# Changing a minibinder against thymidylate kinase

A lysine just past a glycine-rich loop is the signature residue of this site, part of the motif that kinases of this family use to hold the phosphates of ATP. Our target is thymidylate kinase from a Dehalococcoidia bacterium.

Target sequence: MLFISLEGGEGAGKTTQAARLVERIESTGLRCLRVREPGSTDLGAELRKLIKRSRTSDEAMSRAAELFLFAAARSELVTKVIGPQREDPDLVVVADRYADSTVAYQGYGRGIDIKTIKSTNALATNGLMPDLTFLLDCPPGIGISRVRGLQLQMPLDAMKDADTLNRDAEGMKFEEESEEFHQRIRQGFHDLADQEPDRWRVIDATRSIDAISDDIWNAVRDRLPVPANA

Starting minibinder, 83 residues: NEAQKLFNKFMRGFRIKMSLIGELQEELEEDEDDEDAKEEIKRLVKATLRLFNEYANIFKENGFEQHYKTVERMEKGFEKIFQ

Backbone model:
Amino acid sequence: MLFISLEGGEGAGKTTQAARLVERIESTGLRCLRVREPGSTDLGAELRKLIKRSRTSDEAMSRAAELFLFAAARSELVTKVIGPQREDPDLVVVADRYADSTVAYQGYGRGIDIKTIKSTNALATNGLMPDLTFLLDCPPGIGISRVRGLQLQMPLDAMKDADTLNRDAEGMKFEEESEEFHQRIRQGFHDLADQEPDRWRVIDATRSIDAISDDIWNAVRDRLPVPANA
Amino acid sequence: NEAQKLFNKFMRGFRIKMSLIGELQEELEEDEDDEDAKEEIKRLVKATLRLFNEYANIFKENGFEQHYKTVERMEKGFEKIFQ
């Protein structure tokens, strides 16, 4: 089994690139399993809903509870989906986010102790880590712009009046704090990549979809197992 | 001052929800069959409408007319996006 993960912030194109990589791998005759986190199991799908819902609740989920929900989803994915197939020599797994996301988001972003997160990941992954990890690296301003398109659809005059009423530094502080959070996440991914340069590949995700896909493929093709029926 | 503090809190809640909806819409562009994302968007839209209603009532009850009118116009624009 070859285990590949894609990592990066919001708007980096991980889902698109995972799909393209899967197509390219399958064209070689290998079996490819695409997974994403949280999700890819019945329990993981329910946990994904809980995590997303907590972001808008008046009773926001604690950082520890959030960490444990991600770890639970990961444990389920490893135990029920990836782990049973680990001995298949013709299998390639492509994960849209994995254990490194929790270090970047919950550690660097949220401020949970990194050693604690790594211990939690060790339990959840049961020692199963990617052979190759791609960081789709995108400055937070670009990634945030891809997500903000909805806010630009709001009526311009109403939003100008709202900005006037919110013109003290607090409204600007919210946008600055959001960018700082995503800068910490990006720094976290880079620190992880620097610690394991043989596993990680940093890809400039500001380029075209095709250019990014080609860079990923060029790094993967030399690592593919030889198909049993080749 | 109090009106401004309340409006800042409203705007923070609104911006968070819009950001989350935008993320989910990007996920749907990449995977049109993501039913969990569709359901979560519906939930967030309803939560955003409740946010508008909550703060519109607060501003109306406290006589903050300009803030009340602004929230109403934002709500109407938001509804047009998701009609």

All structures and binding changes here come from computational predictions, not measurements. Each variant is built on the best design so far, the reference, and compared with it. Changed residues always belong to the binder.

## I16→V

Q: The start has no reliable pose, so helix 1's I16 has no known partner. Does I16→V improve predicted binding, or is it a liability?

A: Neither; it's neutral. The pose stays unresolved, and we keep the start.

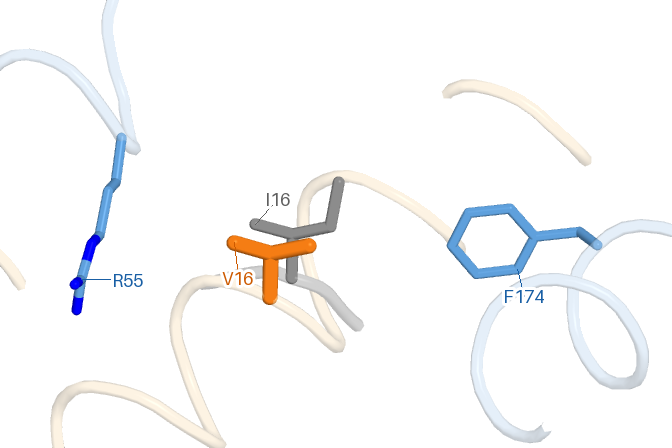
I16→V near target R55 and F174, with the old side chain gray, the new one orange and target residues blue. Only one of the repeated predictions is pictured each time, with dashes for its possible hydrogen bonds; a bond that most other predictions lack is treated as absent in the text.

## R15→Y, K17→R and T70→V

Q: With contacts still undefined, how do R15→Y and K17→R in helix 1, plus T70→V in helix 3, change predicted binding?

A: They boost it, and become the reference. Y15 lies against target Q151 and hydrogen-bonds to D163, R17 meets target T56, and V70 nestles against target D161, A162 and L165. Added nonpolar surface may help, though no change is isolated.

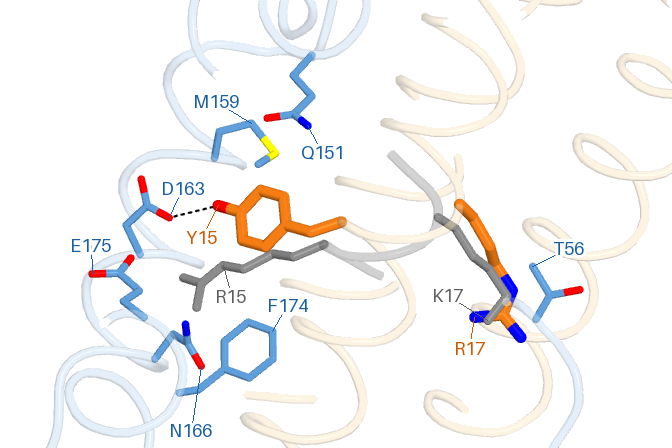
R15→Y and K17→R with target T56, Q151, D163 and F174.

## M74→Y

Q: Helix 3's M74 rests on target M159. If we introduce M74→Y, should we expect improvement?

A: No, expect a steep decline, with no dependable pose. A rigid ring probably cannot fit where flexible methionine does.

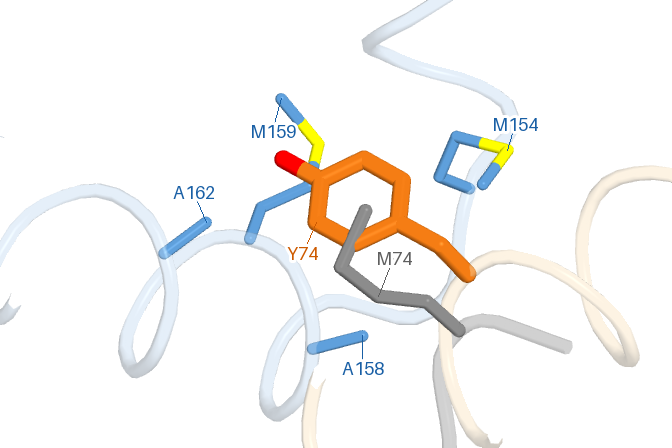
M74→Y with target M154, A158, M159 and A162.

## L24→S

Q: Helix 1's L24 leans on target K52. Suppose we swap in L24→S: is that a predicted upgrade?

A: Yes, an upgrade, and the new reference. S24 makes no lasting contact, but binder E40 trades its salt bridge to target R53 for packing against K52, and binder R12 pairs with target E177. Perhaps a small side chain lets its neighbours settle.

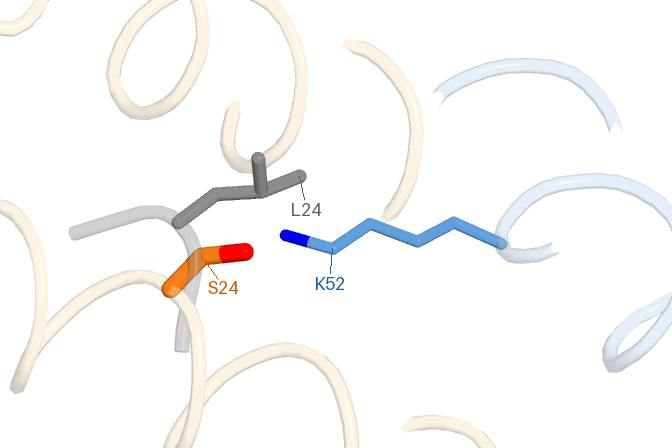
L24→S beside target K52.

## I21→L, E23→F and E27→Y

Q: In helix 1, I21 touches target L150, E23 sits against the like-charged target E10, and E27 forms salt bridges with target R48 and K52. Are I21→L, E23→F and E27→Y a predicted improvement or a liability?

A: A severe liability. L21 keeps L150 and F23 contacts target E10 and V147, but Y27 only grazes its surroundings. The lost salt bridges are a likely cause.

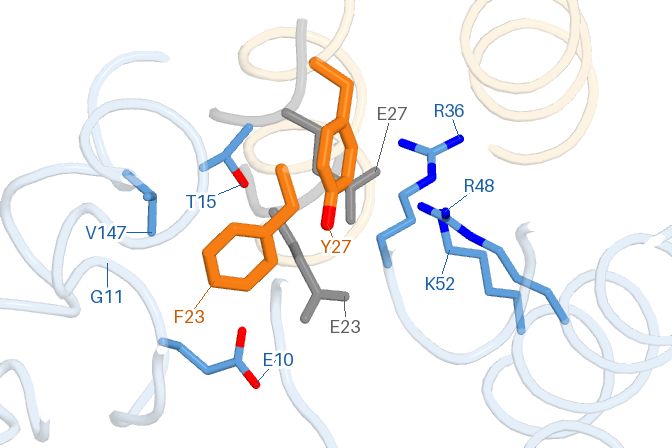
E23→F and E27→Y with target E10, R48, K52 and V147.

## D36→Q

Q: Helix 2's D36 just brushes target R36 and K49. What does D36→Q do to modelled binding?

A: It erodes it, despite a new hydrogen bond to target R36. Negative charge probably suits this basic patch even without close contact.

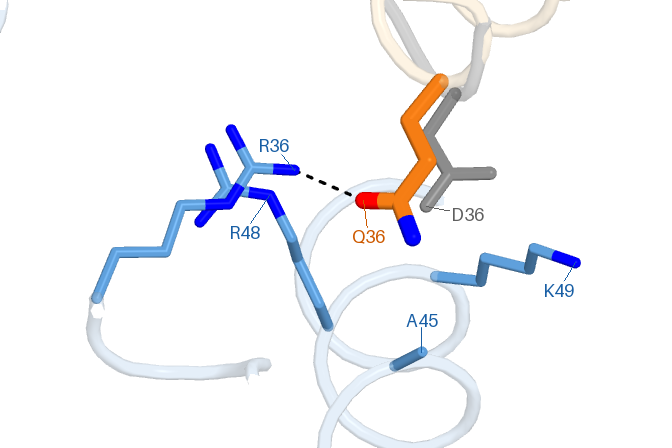
D36→Q with target R36, R48 and K49.

## M18→L

Q: Helix 1's M18 lies against target L150 and Q151. Should we expect M18→L to help?

A: No, expect no meaningful change. L18 keeps only L150. Binder E29 gains a salt bridge to target R146 and new backbone hydrogen bonds appear, while binder F82 leaves L150. These shifts may cancel; the reference stands.

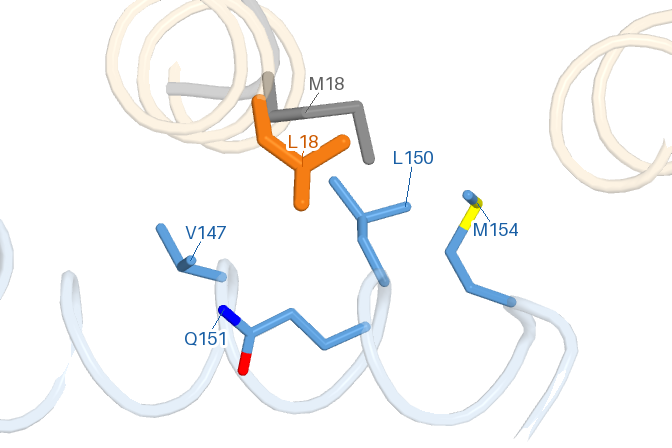
M18→L with target V147, L150 and Q151.

## F7→R, E27→D and E30→R

Q: Along helix 1, F7 covers target A162, L165 and N166, E27 pairs with target R48 and K52, and E30 hydrogen-bonds to target T15. Would F7→R, E27→D and E30→R be a predicted upgrade?

A: No, a major downgrade, leaving no trustworthy pose. Putting charge on a nonpolar patch, shortening an acid and reversing a charge could each be responsible.

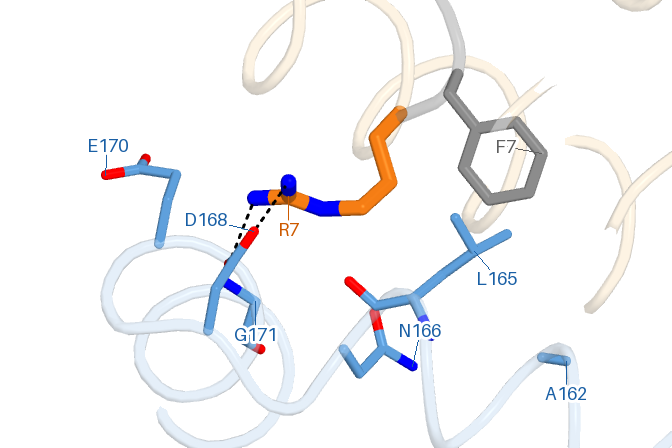
F7→R with target A162, L165 and N166.

## I21→V, S24→R and R43→H

Q: I21 touches target L150 and S24 has no steady partner; helix 2's R43 lies against the like-charged target R53 and hydrogen-bonds to T56. Do I21→V, S24→R and R43→H help or hurt predicted binding?

A: They hurt badly, and the pose becomes uncertain. Arginine at 24 may crowd and repel target K52, though the other changes could contribute.

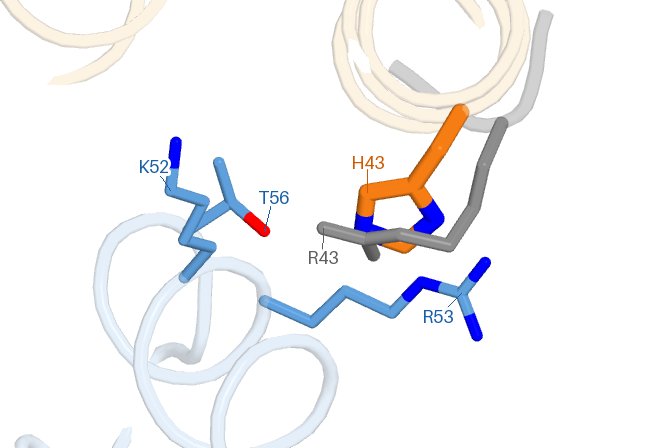
R43→H with target K52, R53 and T56.

## Y15→F, Q25→N and D36→N

Q: Y15 rests on target Q151 and F174, helix 1's Q25 skims target L150, and D36 skims target R36 and K49. How do Y15→F, Q25→N and D36→N affect computed binding?

A: They erode it. F15 keeps Q151 but loses F174, as does binder I16, while N25 and N36 remain marginal. Removing the charge at 36 may again be costly.

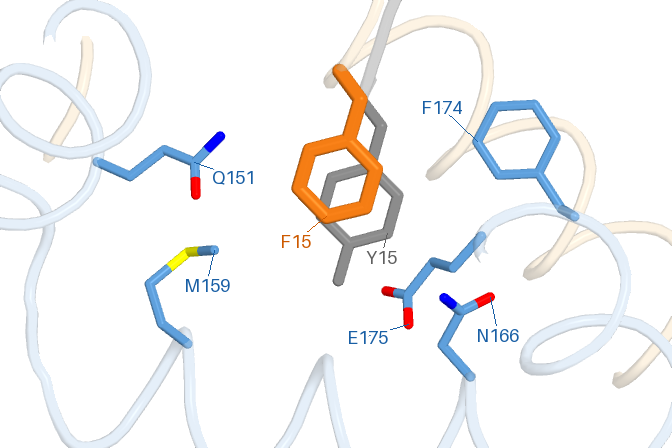
Y15→F with target Q151 and F174.

## N8→H, L20→R and E30→N

Q: In helix 1, N8 hydrogen-bonds to target D168, L20 lies along target R55, and E30 meets target T15 and T16. Should we expect gains from N8→H, L20→R and E30→N?

A: No, expect a sharp decline and no settled pose. R20 could repel R55, and N30 gives up an acid suited to a phosphate-binding site; we cannot separate the effects.

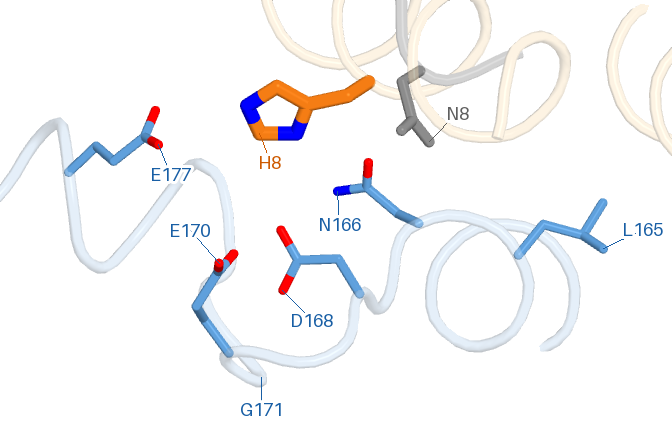
N8→H with target N166, D168 and E170.

## Y15→E, E27→P and R43→I

Q: Y15 contacts target Q151 and F174, E27 target R48 and K52, and R43 target R53 and T56. Suppose we swap in Y15→E, E27→P and R43→I: a predicted upgrade?

A: No, a large downgrade, without a credible pose. An aromatic contact and the salt bridges are given up together, and proline may distort helix 1.

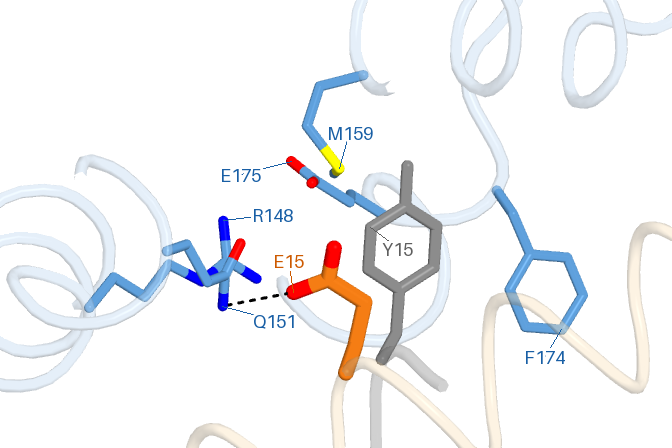
Y15→E with target Q151, M159 and F174.

## E23→Y and Q66→W

Q: E23 sits against target E10, and helix 3's Q66 against target L165. Do E23→Y and Q66→W improve modelled binding, or are they a liability?

A: A serious liability; no clear pose survives. Either ring may be too bulky, outweighing any relief of repulsion with E10.

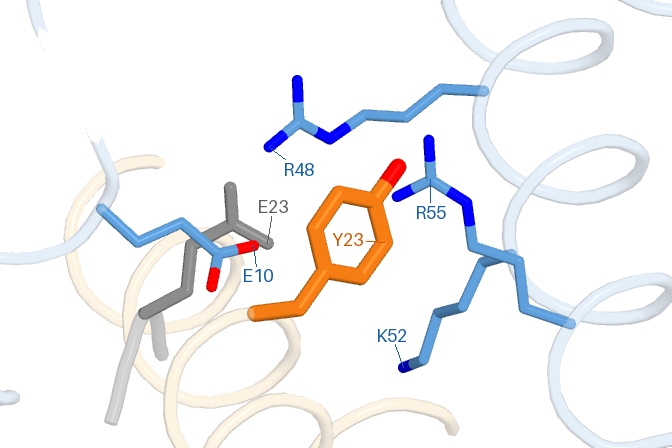
E23→Y with target E10, R48, K52 and R55.

## R17→Y, E26→W and V70→I

Q: R17 hydrogen-bonds to the backbone of target T56, helix 1's E26 pairs with target R146, and V70 contacts target D161, A162 and L165. How do R17→Y, E26→W and V70→I change predicted binding?

A: They erode it. Y17 still touches T56 but loses the hydrogen bond, W26 trades the salt bridge for packing on target G11, R146 and V147, and I70 keeps the same partners. With hydrogen bonds also gained elsewhere, the contacts don't settle why.

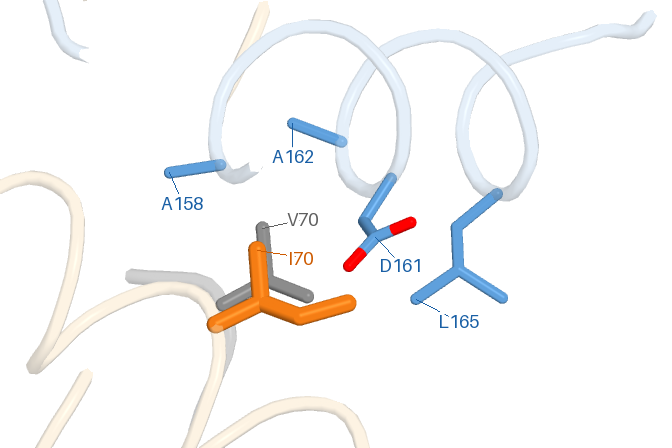
V70→I with target D161, A162 and L165.

## E26→I and A47→N

Q: E26 forms its salt bridge with target R146, while helix 2's A47 has no steady partner. If we introduce E26→I and A47→N, should the binder improve?

A: Yes, improvement is expected, and this becomes the reference. I26 lies against target R146 and V147, and N47 reaches target T56. Binder Q4 and E30 gain hydrogen bonds to the backbone of target L165 and T16, respectively. The added packing may outweigh the lost salt bridge.

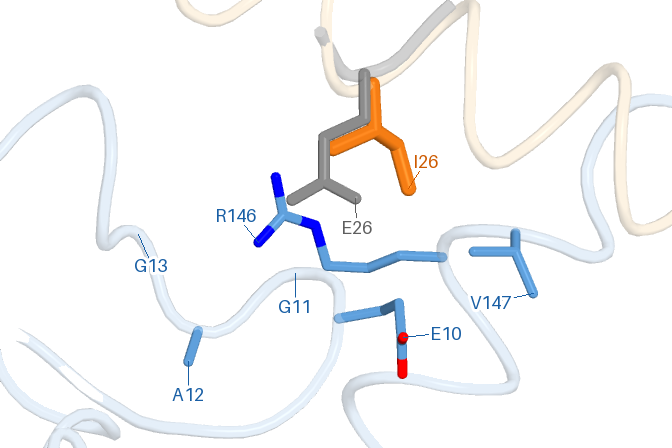
E26→I with target G11, R146 and V147.

## G22→A and R73→Q

Q: Helix 1's G22 grazes target V147; helix 3's R73 pairs with target D157 and D161 and rests on A158. Would G22→A and R73→Q upgrade predicted binding?

A: No, more of a wash, so the reference holds. A22 gains packing on target R146 and V147 while Q73 loses the salt bridges, plausibly an even trade.

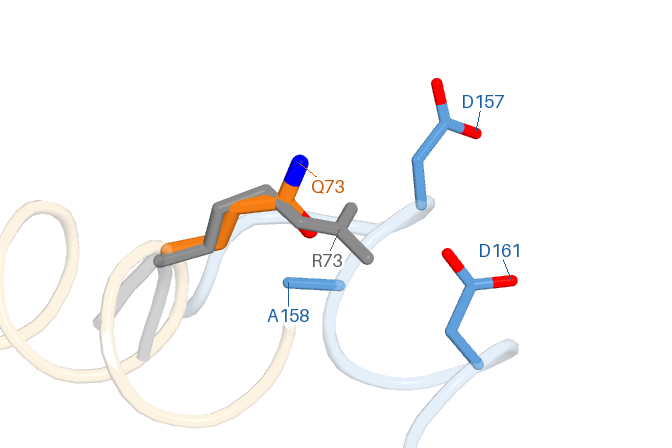
R73→Q with target D157, A158 and D161.

## F7→W and E23→D

Q: F7 covers target A162, L165 and N166; E23 lies by target E10 and V147. Are F7→W and E23→D a predicted improvement or a liability?

A: Neither, and we leave them out. W7 keeps those partners and hydrogen-bonds to N166, while D23 withdraws to a faint contact with E10. Binder F14 and M74 lose target M159, perhaps offsetting any gain.

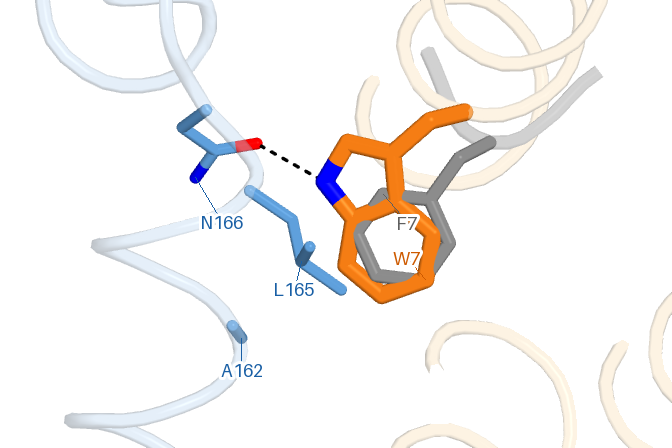
F7→W with target A162, L165 and N166.

## F14→W, M18→L and I81→M

Q: Helix 1's F14 rests on target M154 and M159, M18 on target L150, and helix 3's I81 on target L150, Q153 and M154. How do F14→W, M18→L and I81→M change predicted binding?

A: They boost it, giving a new reference. W14 keeps M154 and hydrogen-bonds to target Q151, L18 spans target V147, L150 and Q151, and M81 retains the same partners. M18→L alone was neutral earlier, so the other changes or the combination probably matter.

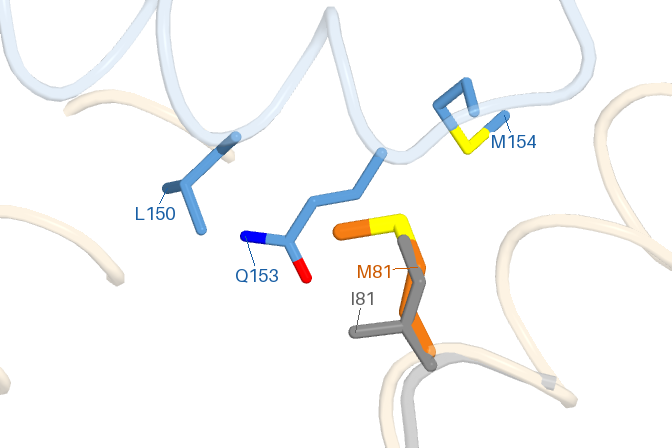
I81→M with target L150, Q153 and M154.

## What this target wants

The overall best design carries F14→W, R15→Y, K17→R, M18→L, L24→S, E26→I, A47→N, T70→V and I81→M. Its predicted binding is far better than the start's, with a confidently modelled interface.

Final sequence: NEAQKLFNKFMRGWYIRLSLIGESQIELEEDEDDEDAKEEIKRLVKNTLRLFNEYANIFKENGFEQHYKVVERMEKGFEKMFQ

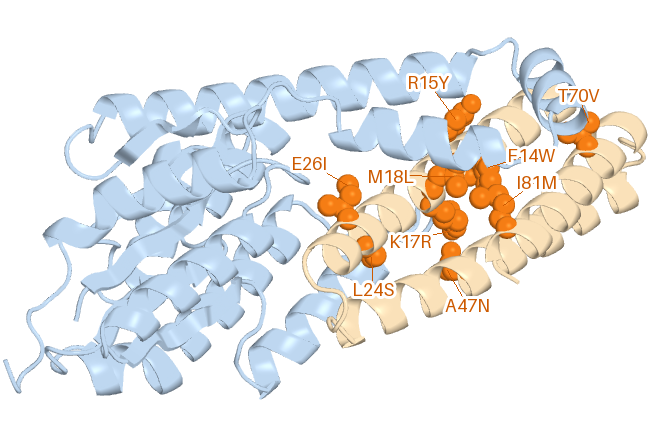
The final complex, target pale blue and binder pale orange, with side chains that differ from the start as orange spheres.

The predictions favor nonpolar packing from helices 1 and 3 along the target's V147–F174 stretch: aromatics at binder positions 7, 14 and 15, leucine at 18, valine at 70, and methionine at 74 and 81. The polar nitrogen of W14 also finds target Q151.

At the other end they favor acids: binder E27 facing target R48 and K52, E30 accepting backbone hydrogen bonds from target T15 and T16, and D36 by target R36. A small residue suits position 24, and binder R17 and N47 both meet target T56.

They disfavor tyrosine at 74 and removing the charge at 36. Aromatics at 23, arginine at 20 or 24, and replacements of E27 or E30 also look risky, though each appears only alongside other changes.